A minibinder series against a bacterial HD domain-containing protein

The surface covered by this 65-residue helical minibinder was a mostly helical face of a bacterial HD domain-containing protein. It brought together stretches from both ends of the target chain and mixed charged side chains with aromatic and aliphatic ones. Nothing was measured in the laboratory: all structures and effects on binding were computed.

Target sequence: MNKILSEMRDYFGEDERRVEHAGKVLYYAGRILKKENANPDVVIPAAILHDIGIKECERKYLSTNGQLQEKEGPPIARKILEKLKIKPEIIKEVCEIIASHHSKGEINTLNFKVLWDADWLVNLRDEYDIKDTKRLKRIIDKVFLTEEGKRIAGLIYLRSRKR

Starting binder sequence: SELEEAFEIFKEKLEEIYENYKRAWKANGSTEVFLDFMAQLSALIAEYPEVQEHEKYEEVVARYL

The two are predicted to dock like this:
Amino acid sequence: MNKILSEMRDYFGEDERRVEHAGKVLYYAGRILKKENANPDVVIPAAILHDIGIKECERKYLSTNGQLQEKEGPPIARKILEKLKIKPEIIKEVCEIIASHHSKGEINTLNFKVLWDADWLVNLRDEYDIKDTKRLKRIIDKVFLTEEGKRIAGLIYLRSRKR
Amino acid sequence: SELEEAFEIFKEKLEEIYENYKRAWKANGSTEVFLDFMAQLSALIAEYPEVQEHEKYEEVVARYL
Repeated sequence: MNKILSEMRDYFGEDERRVEHAGKVLYYAGRILKKENANPDVVIPAAILHDIGIKECERKYLSTNGQLQEKEGPPIARKILEKLKIKPEIIKEVCEIIASHHSKGEINTLNFKVLWDADWLVNLRDEYDIKDTKRLKRIIDKVFLTEEGKRIAGLIYLRSRKR
Repeated sequence: SELEEAFEIFKEKLEEIYENYKRAWKANGSTEVFLDFMAQLSALIAEYPEVQEHEKYEEVVARYL
């Protein structure tokens, strides 16, 4: 069992939406990181923990605002990863990714780009009408940062126009 | 072809683990049930690793996520 995944599940408890989102993002992050040769030691914890700040944001501010999540997430992620004896340099990069995962390109590492694309793959159907393939193509071309992320998005959202 | 046969078997088994997940979810509703499904999906992919090269792999798996 991935111990980071267990800690995330324990932190969110029965909040099914947050646990399921993290699991889906982790799946796609795993697909992309292998093809792009990103570092799984960073990408995997980042994918699992990227939304860990949402619970505290809801408690403190009654809000899931992205900038508030970027503030609240890193301390929670740090505590979990330190408990699990993860290397400090990895914790630092994971926290930097979480602090920027709603921001536009302040971090430009491959590990960040992989997480960014995995998160977009999961969220795209919730944000846009998946039947509007012309709009989806423009969004995919604009927001995706890796070749593999774009390829997967195209295969999922742009290939099939049939039932 | 060997790939097409593997992919058909993969799809059948994927549907089976998904139906078990839906049944378990209806009975319990625990977030552990979803993570169990993800673990079973990972195990199924490890059993048929070549299916990831199939042109329809991403579309099919996305239906279950």

In the starting model, the binder's helix 2 lay along the early part of the target, reaching from target R9 and V19 to Y27. Helix 4 and the binder's tail met target Y27, Y28 and R31, along with I152, L155 and I156. Each candidate was made from, and compared with, the best design up to that point, called the template.

The first candidate combined Y21F in helix 1 with M38I in helix 2 and was computed to be strongly unfavorable. Binder Y21 had only grazed target E20, while M38 had rested against target Y27. The model could not place the candidate reliably, so its new contacts were unknown. A shorter, branched isoleucine may have fitted the tyrosine ring less well than a flexible methionine, but the two changes could not be separated.

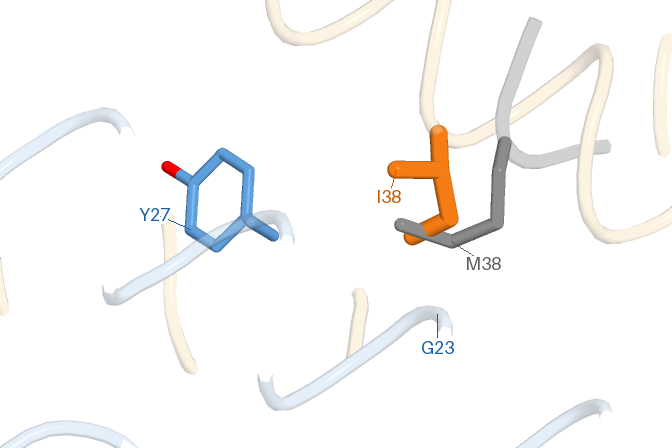
M38I is shown near target G23 and Y27, with the old side chain in gray, the new one in orange and target residues in blue. The close-ups each come from a single predicted structure, whose polar contacts are dashed; the description keeps to bonds found in a majority of the models.

A62Q, in helix 4, was predicted to diminish binding sharply. The alanine's methyl group had sat against target I156, and with glutamine no dependable bound arrangement emerged. The helices probably approached too closely here to admit a longer, polar side chain.

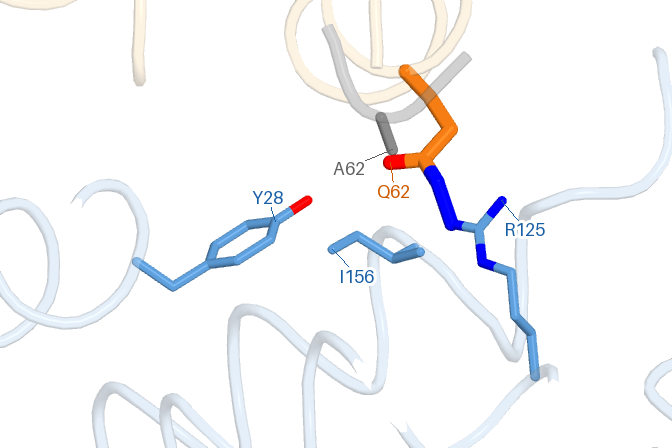
A62Q is shown with target Y28, R125 and I156.

Pairing F34Y with L35E in helix 2 was computed to be highly unfavorable. Binder F34 had leaned on target E20 and K24, and L35 on target R9 and V19, but the candidate's position was uncertain. Although a glutamate might seem suited to a nearby arginine, placing its charge against a valine could have been costly. The added tyrosine hydroxyl may also have contributed.

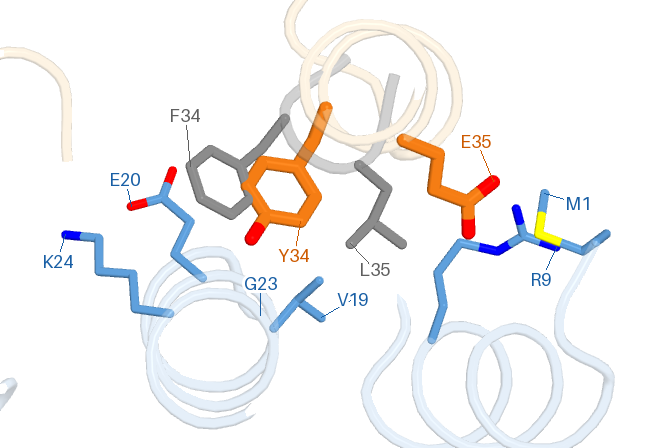
F34Y and L35E are overlaid on the template's pose, beside target R9, V19, E20 and K24.

Y57Q and E58R, neighbors in helix 4, were together predicted to diminish binding greatly. Binder Y57 had hydrogen-bonded to target Y27 and lain against R31. Binder E58 had formed a salt bridge with that same arginine while touching target I152 and L155. No trustworthy complex was obtained. Reversing the charge beside an arginine and removing an aromatic ring were both plausible causes.

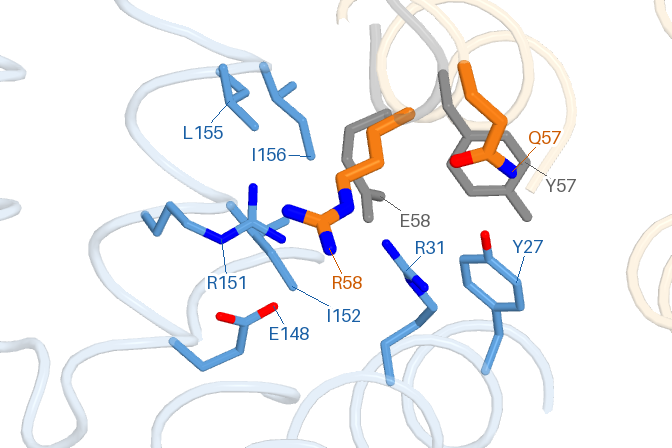
Y57Q and E58R are superimposed on the template's pose, near target Y27, R31, I152 and L155.

K56D, in helix 4, was predicted to boost binding. The lysine had made no lasting contact with the target, whereas the aspartate formed a salt bridge with target R159. The gain likely came from offering that arginine a negative partner in place of another positive charge. This candidate became the template.

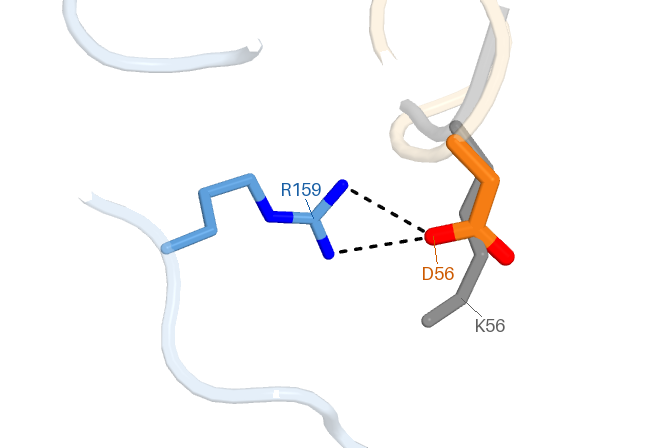
K56D is shown with target R159.

E58D with A62E, both in helix 4, was computed to be very unfavorable. In the template, binder E58 had reached target R31, I152 and L155, and A62 had fitted against target I156. The candidate had no well-defined placement. Aspartate may have been too short, and glutamate at 62 may have been crowded, as suspected for glutamine there.

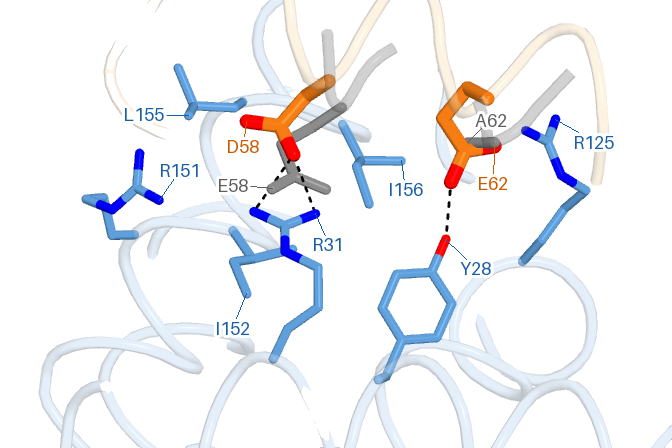
E58D and A62E are shown among target residues including R31, I152, L155 and I156.

A candidate carrying F34Y in helix 2 and E59Q in helix 4 was predicted to diminish binding. Tyrosine at 34 kept the contact with target E20 but lost K24. Binder E59 had only brushed target L155, while Q59 hydrogen-bonded to the target backbone at L155, I156 and R159 and rested on I156. Elsewhere, binder E55 gained a salt bridge with target R159, and binder L35 lost touch with target L5. The new polar bonds may have been outweighed by poorer packing along helix 2, though neither change was tried alone.

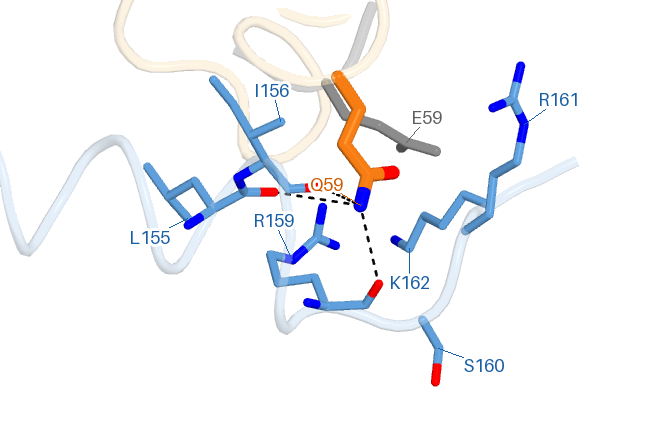
E59Q is shown with target L155, I156 and the stretch from R159 to K162.

Y57F, in helix 4, was computed to be strongly favorable. Removing the hydroxyl ended the hydrogen bond to target Y27, but the ring stayed against target R31. Binder I45 now reached target Y27, while binder Q52 lost its hydrogen bond to target R31. A partly buried hydroxyl must repay the cost of leaving water, and this site apparently suited nonpolar packing better. Y57F joined K56D in the template.

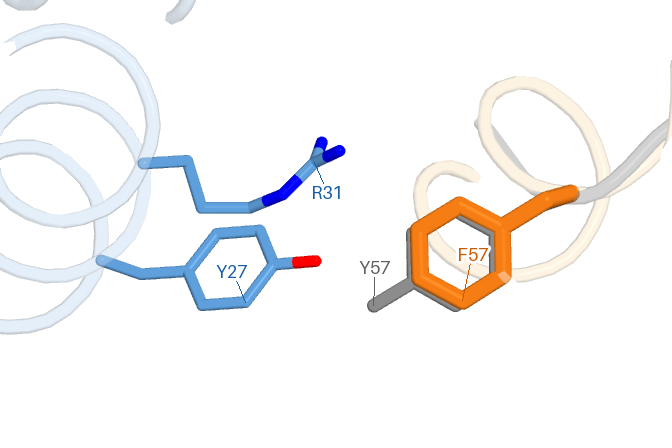
Y57F is shown with target Y27 and R31.

D36L in helix 2 and L65R at the binder's C-terminus were predicted to diminish binding severely. Binder D36 had scarcely reached target M1. L65 had nestled against target Y27 and Y28, with its backbone hydrogen-bonded to target K24. The model found no convincing position for the candidate. Trading that leucine for a positive charge near a target lysine seemed the likelier cause, although D36L could not be cleared.

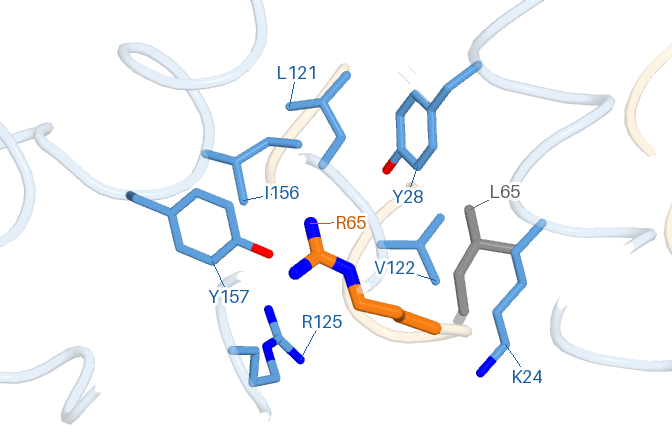
L65R is laid onto the template's pose, near target residues including K24, Y28, R125 and I156.

E55D, in the loop before helix 4, left predicted binding essentially unchanged and was not kept. Both residues made a backbone hydrogen bond with target R159, which may explain why side-chain length mattered little. Binder L65 also picked up a contact with target K24, to no evident benefit.

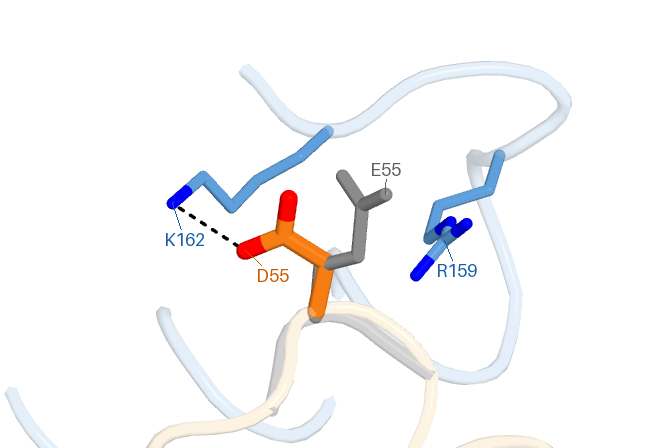
E55D is shown with target R159 and K162.

L35M, in helix 2, was computed to be markedly unfavorable. Leucine had touched target L5, R9 and V19, and methionine kept only L5 and V19. A helical turn away, binder T31 lost its hydrogen bonds to target G13 and E14 and its packing against E14. New contacts from binder E55 to target R159 and from binder L65 to target K24 did not compensate. The shape of residue 35 seemed to influence how the start of helix 2 met the target loop.

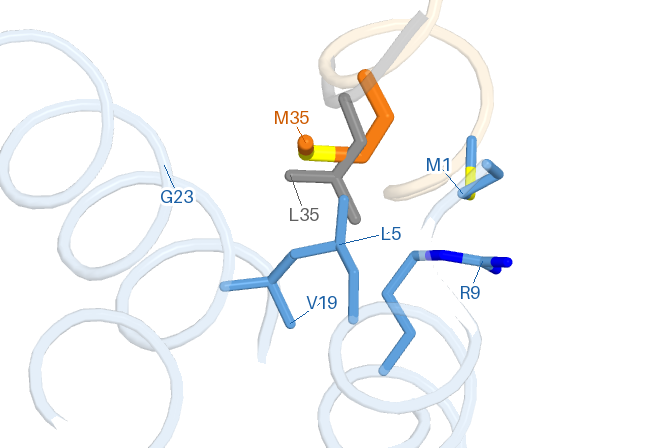
L35M is shown with target M1, L5, R9, V19 and G23.

G29P in the loop before helix 2, together with T31S, was computed to be roughly neutral. Position 29 stayed at the fringe, skimming target E16 instead of E14. Binder T31 had hydrogen-bonded to target R9, G13 and E14. Serine bonded to target E16 instead and stayed against E16 and V19. One polar network may have stood in for the other, and the template was left as it was.

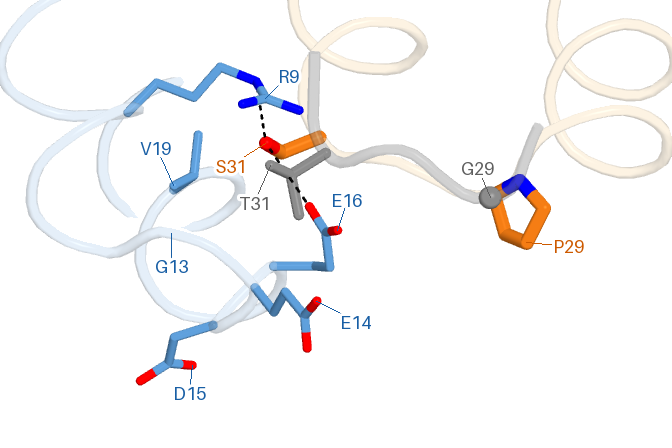
G29P and T31S are shown with target R9, G13 through E16, and V19.

A6L, in helix 1, made no appreciable difference to predicted binding. Neither alanine nor leucine had a persistent contact with the target, as expected of a position away from the interface. The change was not carried forward.

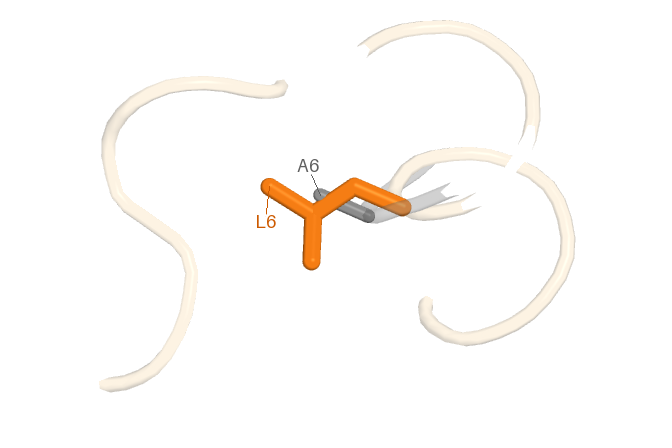
A6L is shown with no target residue near enough to be drawn.

With L35F, binding was predicted to diminish steeply. The ring retained leucine's contacts with target L5, R9 and V19 and even reached G23, yet binder T31 again lost its hold on target G13 and E14. The larger side chain may have nudged helix 2 off the loop, so that an added local contact came at the expense of others.

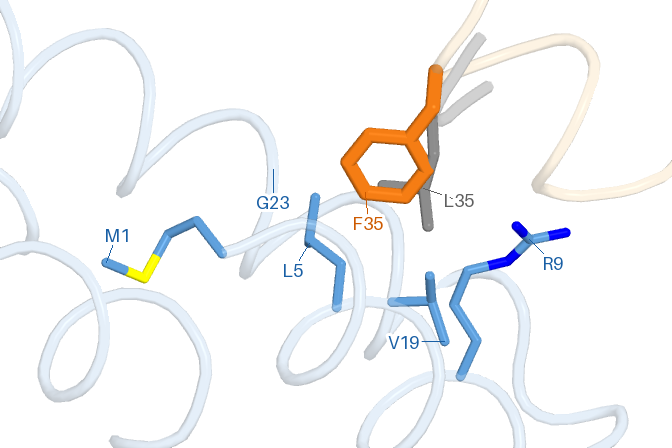
L35F is shown beside target M1, L5, R9, V19 and G23.

T31A, at the start of helix 2, was computed to be unfavorable. Alanine still touched target E16 and V19, but gave up the packing against E14 and the hydrogen bonds to R9, G13 and E14. Set beside the tolerated serine candidate, this suggested that a hydroxyl able to bond to the target was useful here.

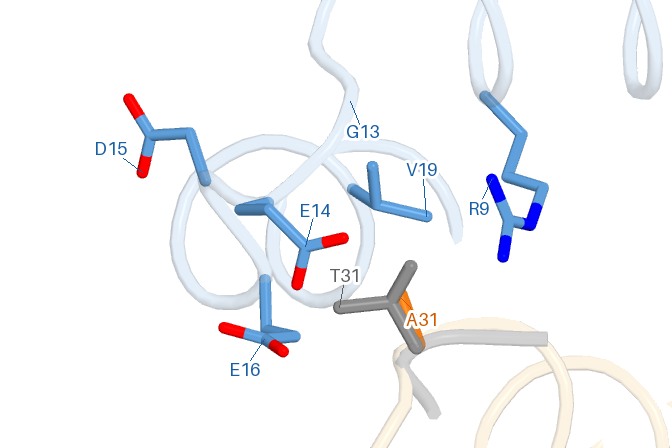
T31A is shown with target R9, G13 through E16, and V19.

The combination of L35Q and E55R was predicted to diminish binding by a wide margin. Glutamine made only glancing contact with target L5, R9 and V19, where leucine had been well seated. Arginine at 55 lost the backbone hydrogen bond to target R159 and merely brushed L155. Binder T31 let go of target G13 and E14, while binder L65 gained a contact with target K24. The loss at the loop echoed L35M and L35F, but E55R may have shared the blame.

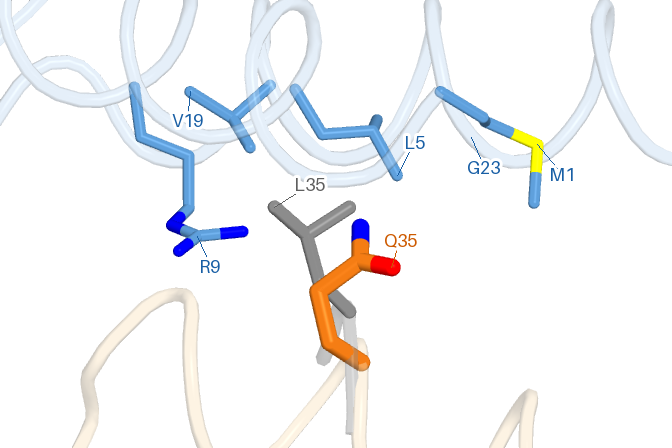
L35Q is shown among target M1, L5, R9, V19 and G23.

W25K in helix 1 and S42Q in helix 2 were together computed to be favorable. The tryptophan had made only marginal contact with target E16, whereas lysine formed salt bridges with target E16 and E20. Position 42 went from no stable contact to a light touch on target Y27. Binder Q52 regained its hydrogen bond to target R31, and binder E58 lost a salt bridge with target R151. Matching the acidic patch with a positive charge was the more obvious explanation, although no candidate isolated it. Both changes entered the template.

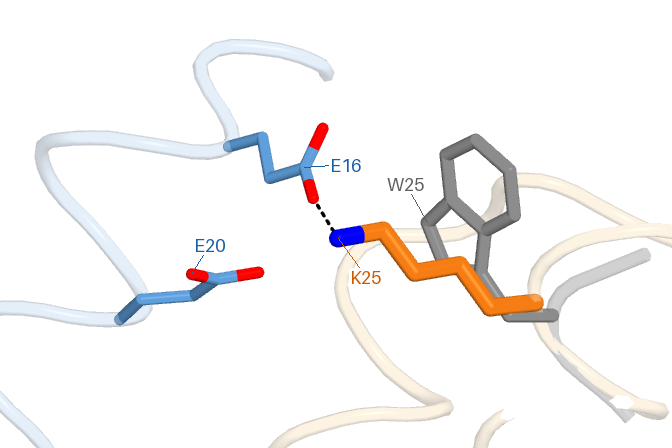
W25K is shown with target E16 and E20.

L35K was predicted to diminish binding. In this template, leucine had lain against target M1, L5, R9 and V19, and lysine instead put a positive charge close to R9. Binder K25 lost its salt bridge with target E16, and binder T31 lost its bond to target G13 and its packing on E14. Repulsion probably played a part, but the uncharged replacements pointed to a broader need for leucine's shape.

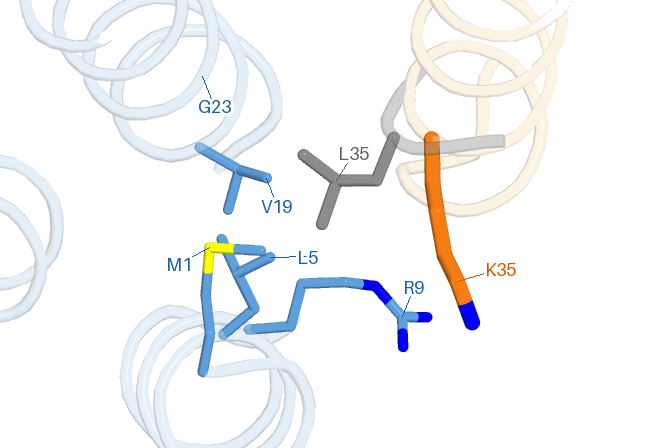
L35K is shown near target M1, L5, R9, V19 and G23.

K25R was computed to be about neutral, so lysine stayed. Arginine kept the salt bridge with target E16 but not the one with E20. A positive charge near E16 may therefore have mattered more than bridging both glutamates.

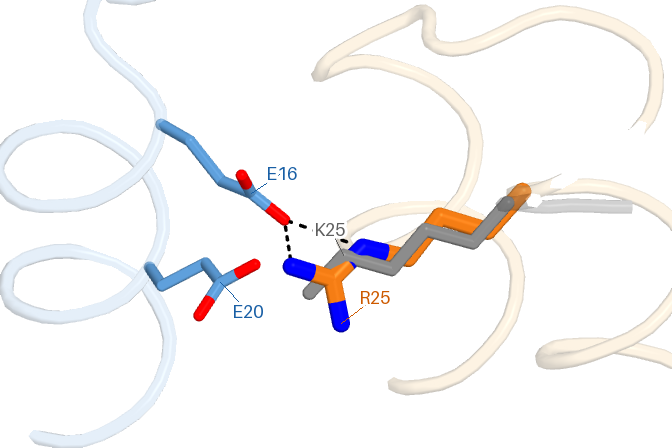
K25R is shown with target E16 and E20.

The best design of the series carried W25K, S42Q, K56D and Y57F. It was predicted to bind far better than the starting design, and its interface was modelled with confidence.

Final binder sequence: SELEEAFEIFKEKLEEIYENYKRAKKANGSTEVFLDFMAQLQALIAEYPEVQEHEDFEEVVARYL

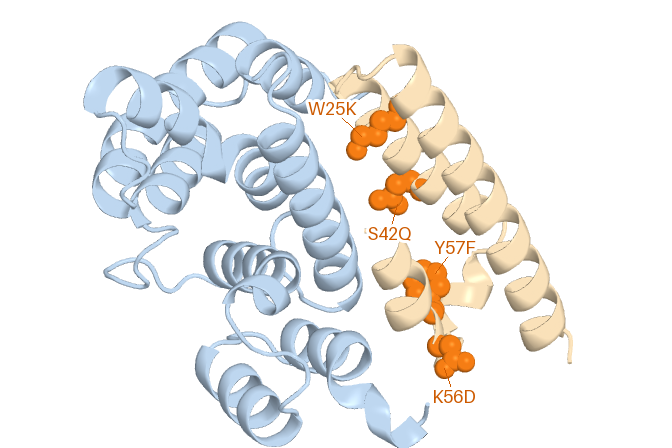
The whole final complex is shown with the target in pale blue, the binder in pale orange and the side chains that differ from the start as orange spheres.

Overall, the predictions favored a closely fitted nonpolar center with complementary charges at its edges. On helix 2, they favored leucine at 35 against target M1, L5, R9 and V19, and every candidate that replaced it fared worse. A small hydroxyl-bearing residue at 31 suited the target stretch from G13 to E16. Binder F34 covered target E20 and K24, while binder M38, L41, I45, V61 and L65 surrounded target Y27. On helix 4, the predictions preferred phenylalanine to tyrosine at 57, beside target R31, and a small alanine at 62 against target I156.

Around that center, the favored design placed acidic residues at 32, 56 and 58 opposite target R9, R159 and R31 respectively, and either lysine or arginine served at 25 near target E16. The predictions argued against long polar side chains at 62, losing the hydroxyl at 31, and even hydrophobic substitutes at 35. Less certainly, because the evidence came from paired changes, they also disfavored tyrosine at 34, isoleucine at 38, a shortened or reversed charge at 58, and arginine at 65.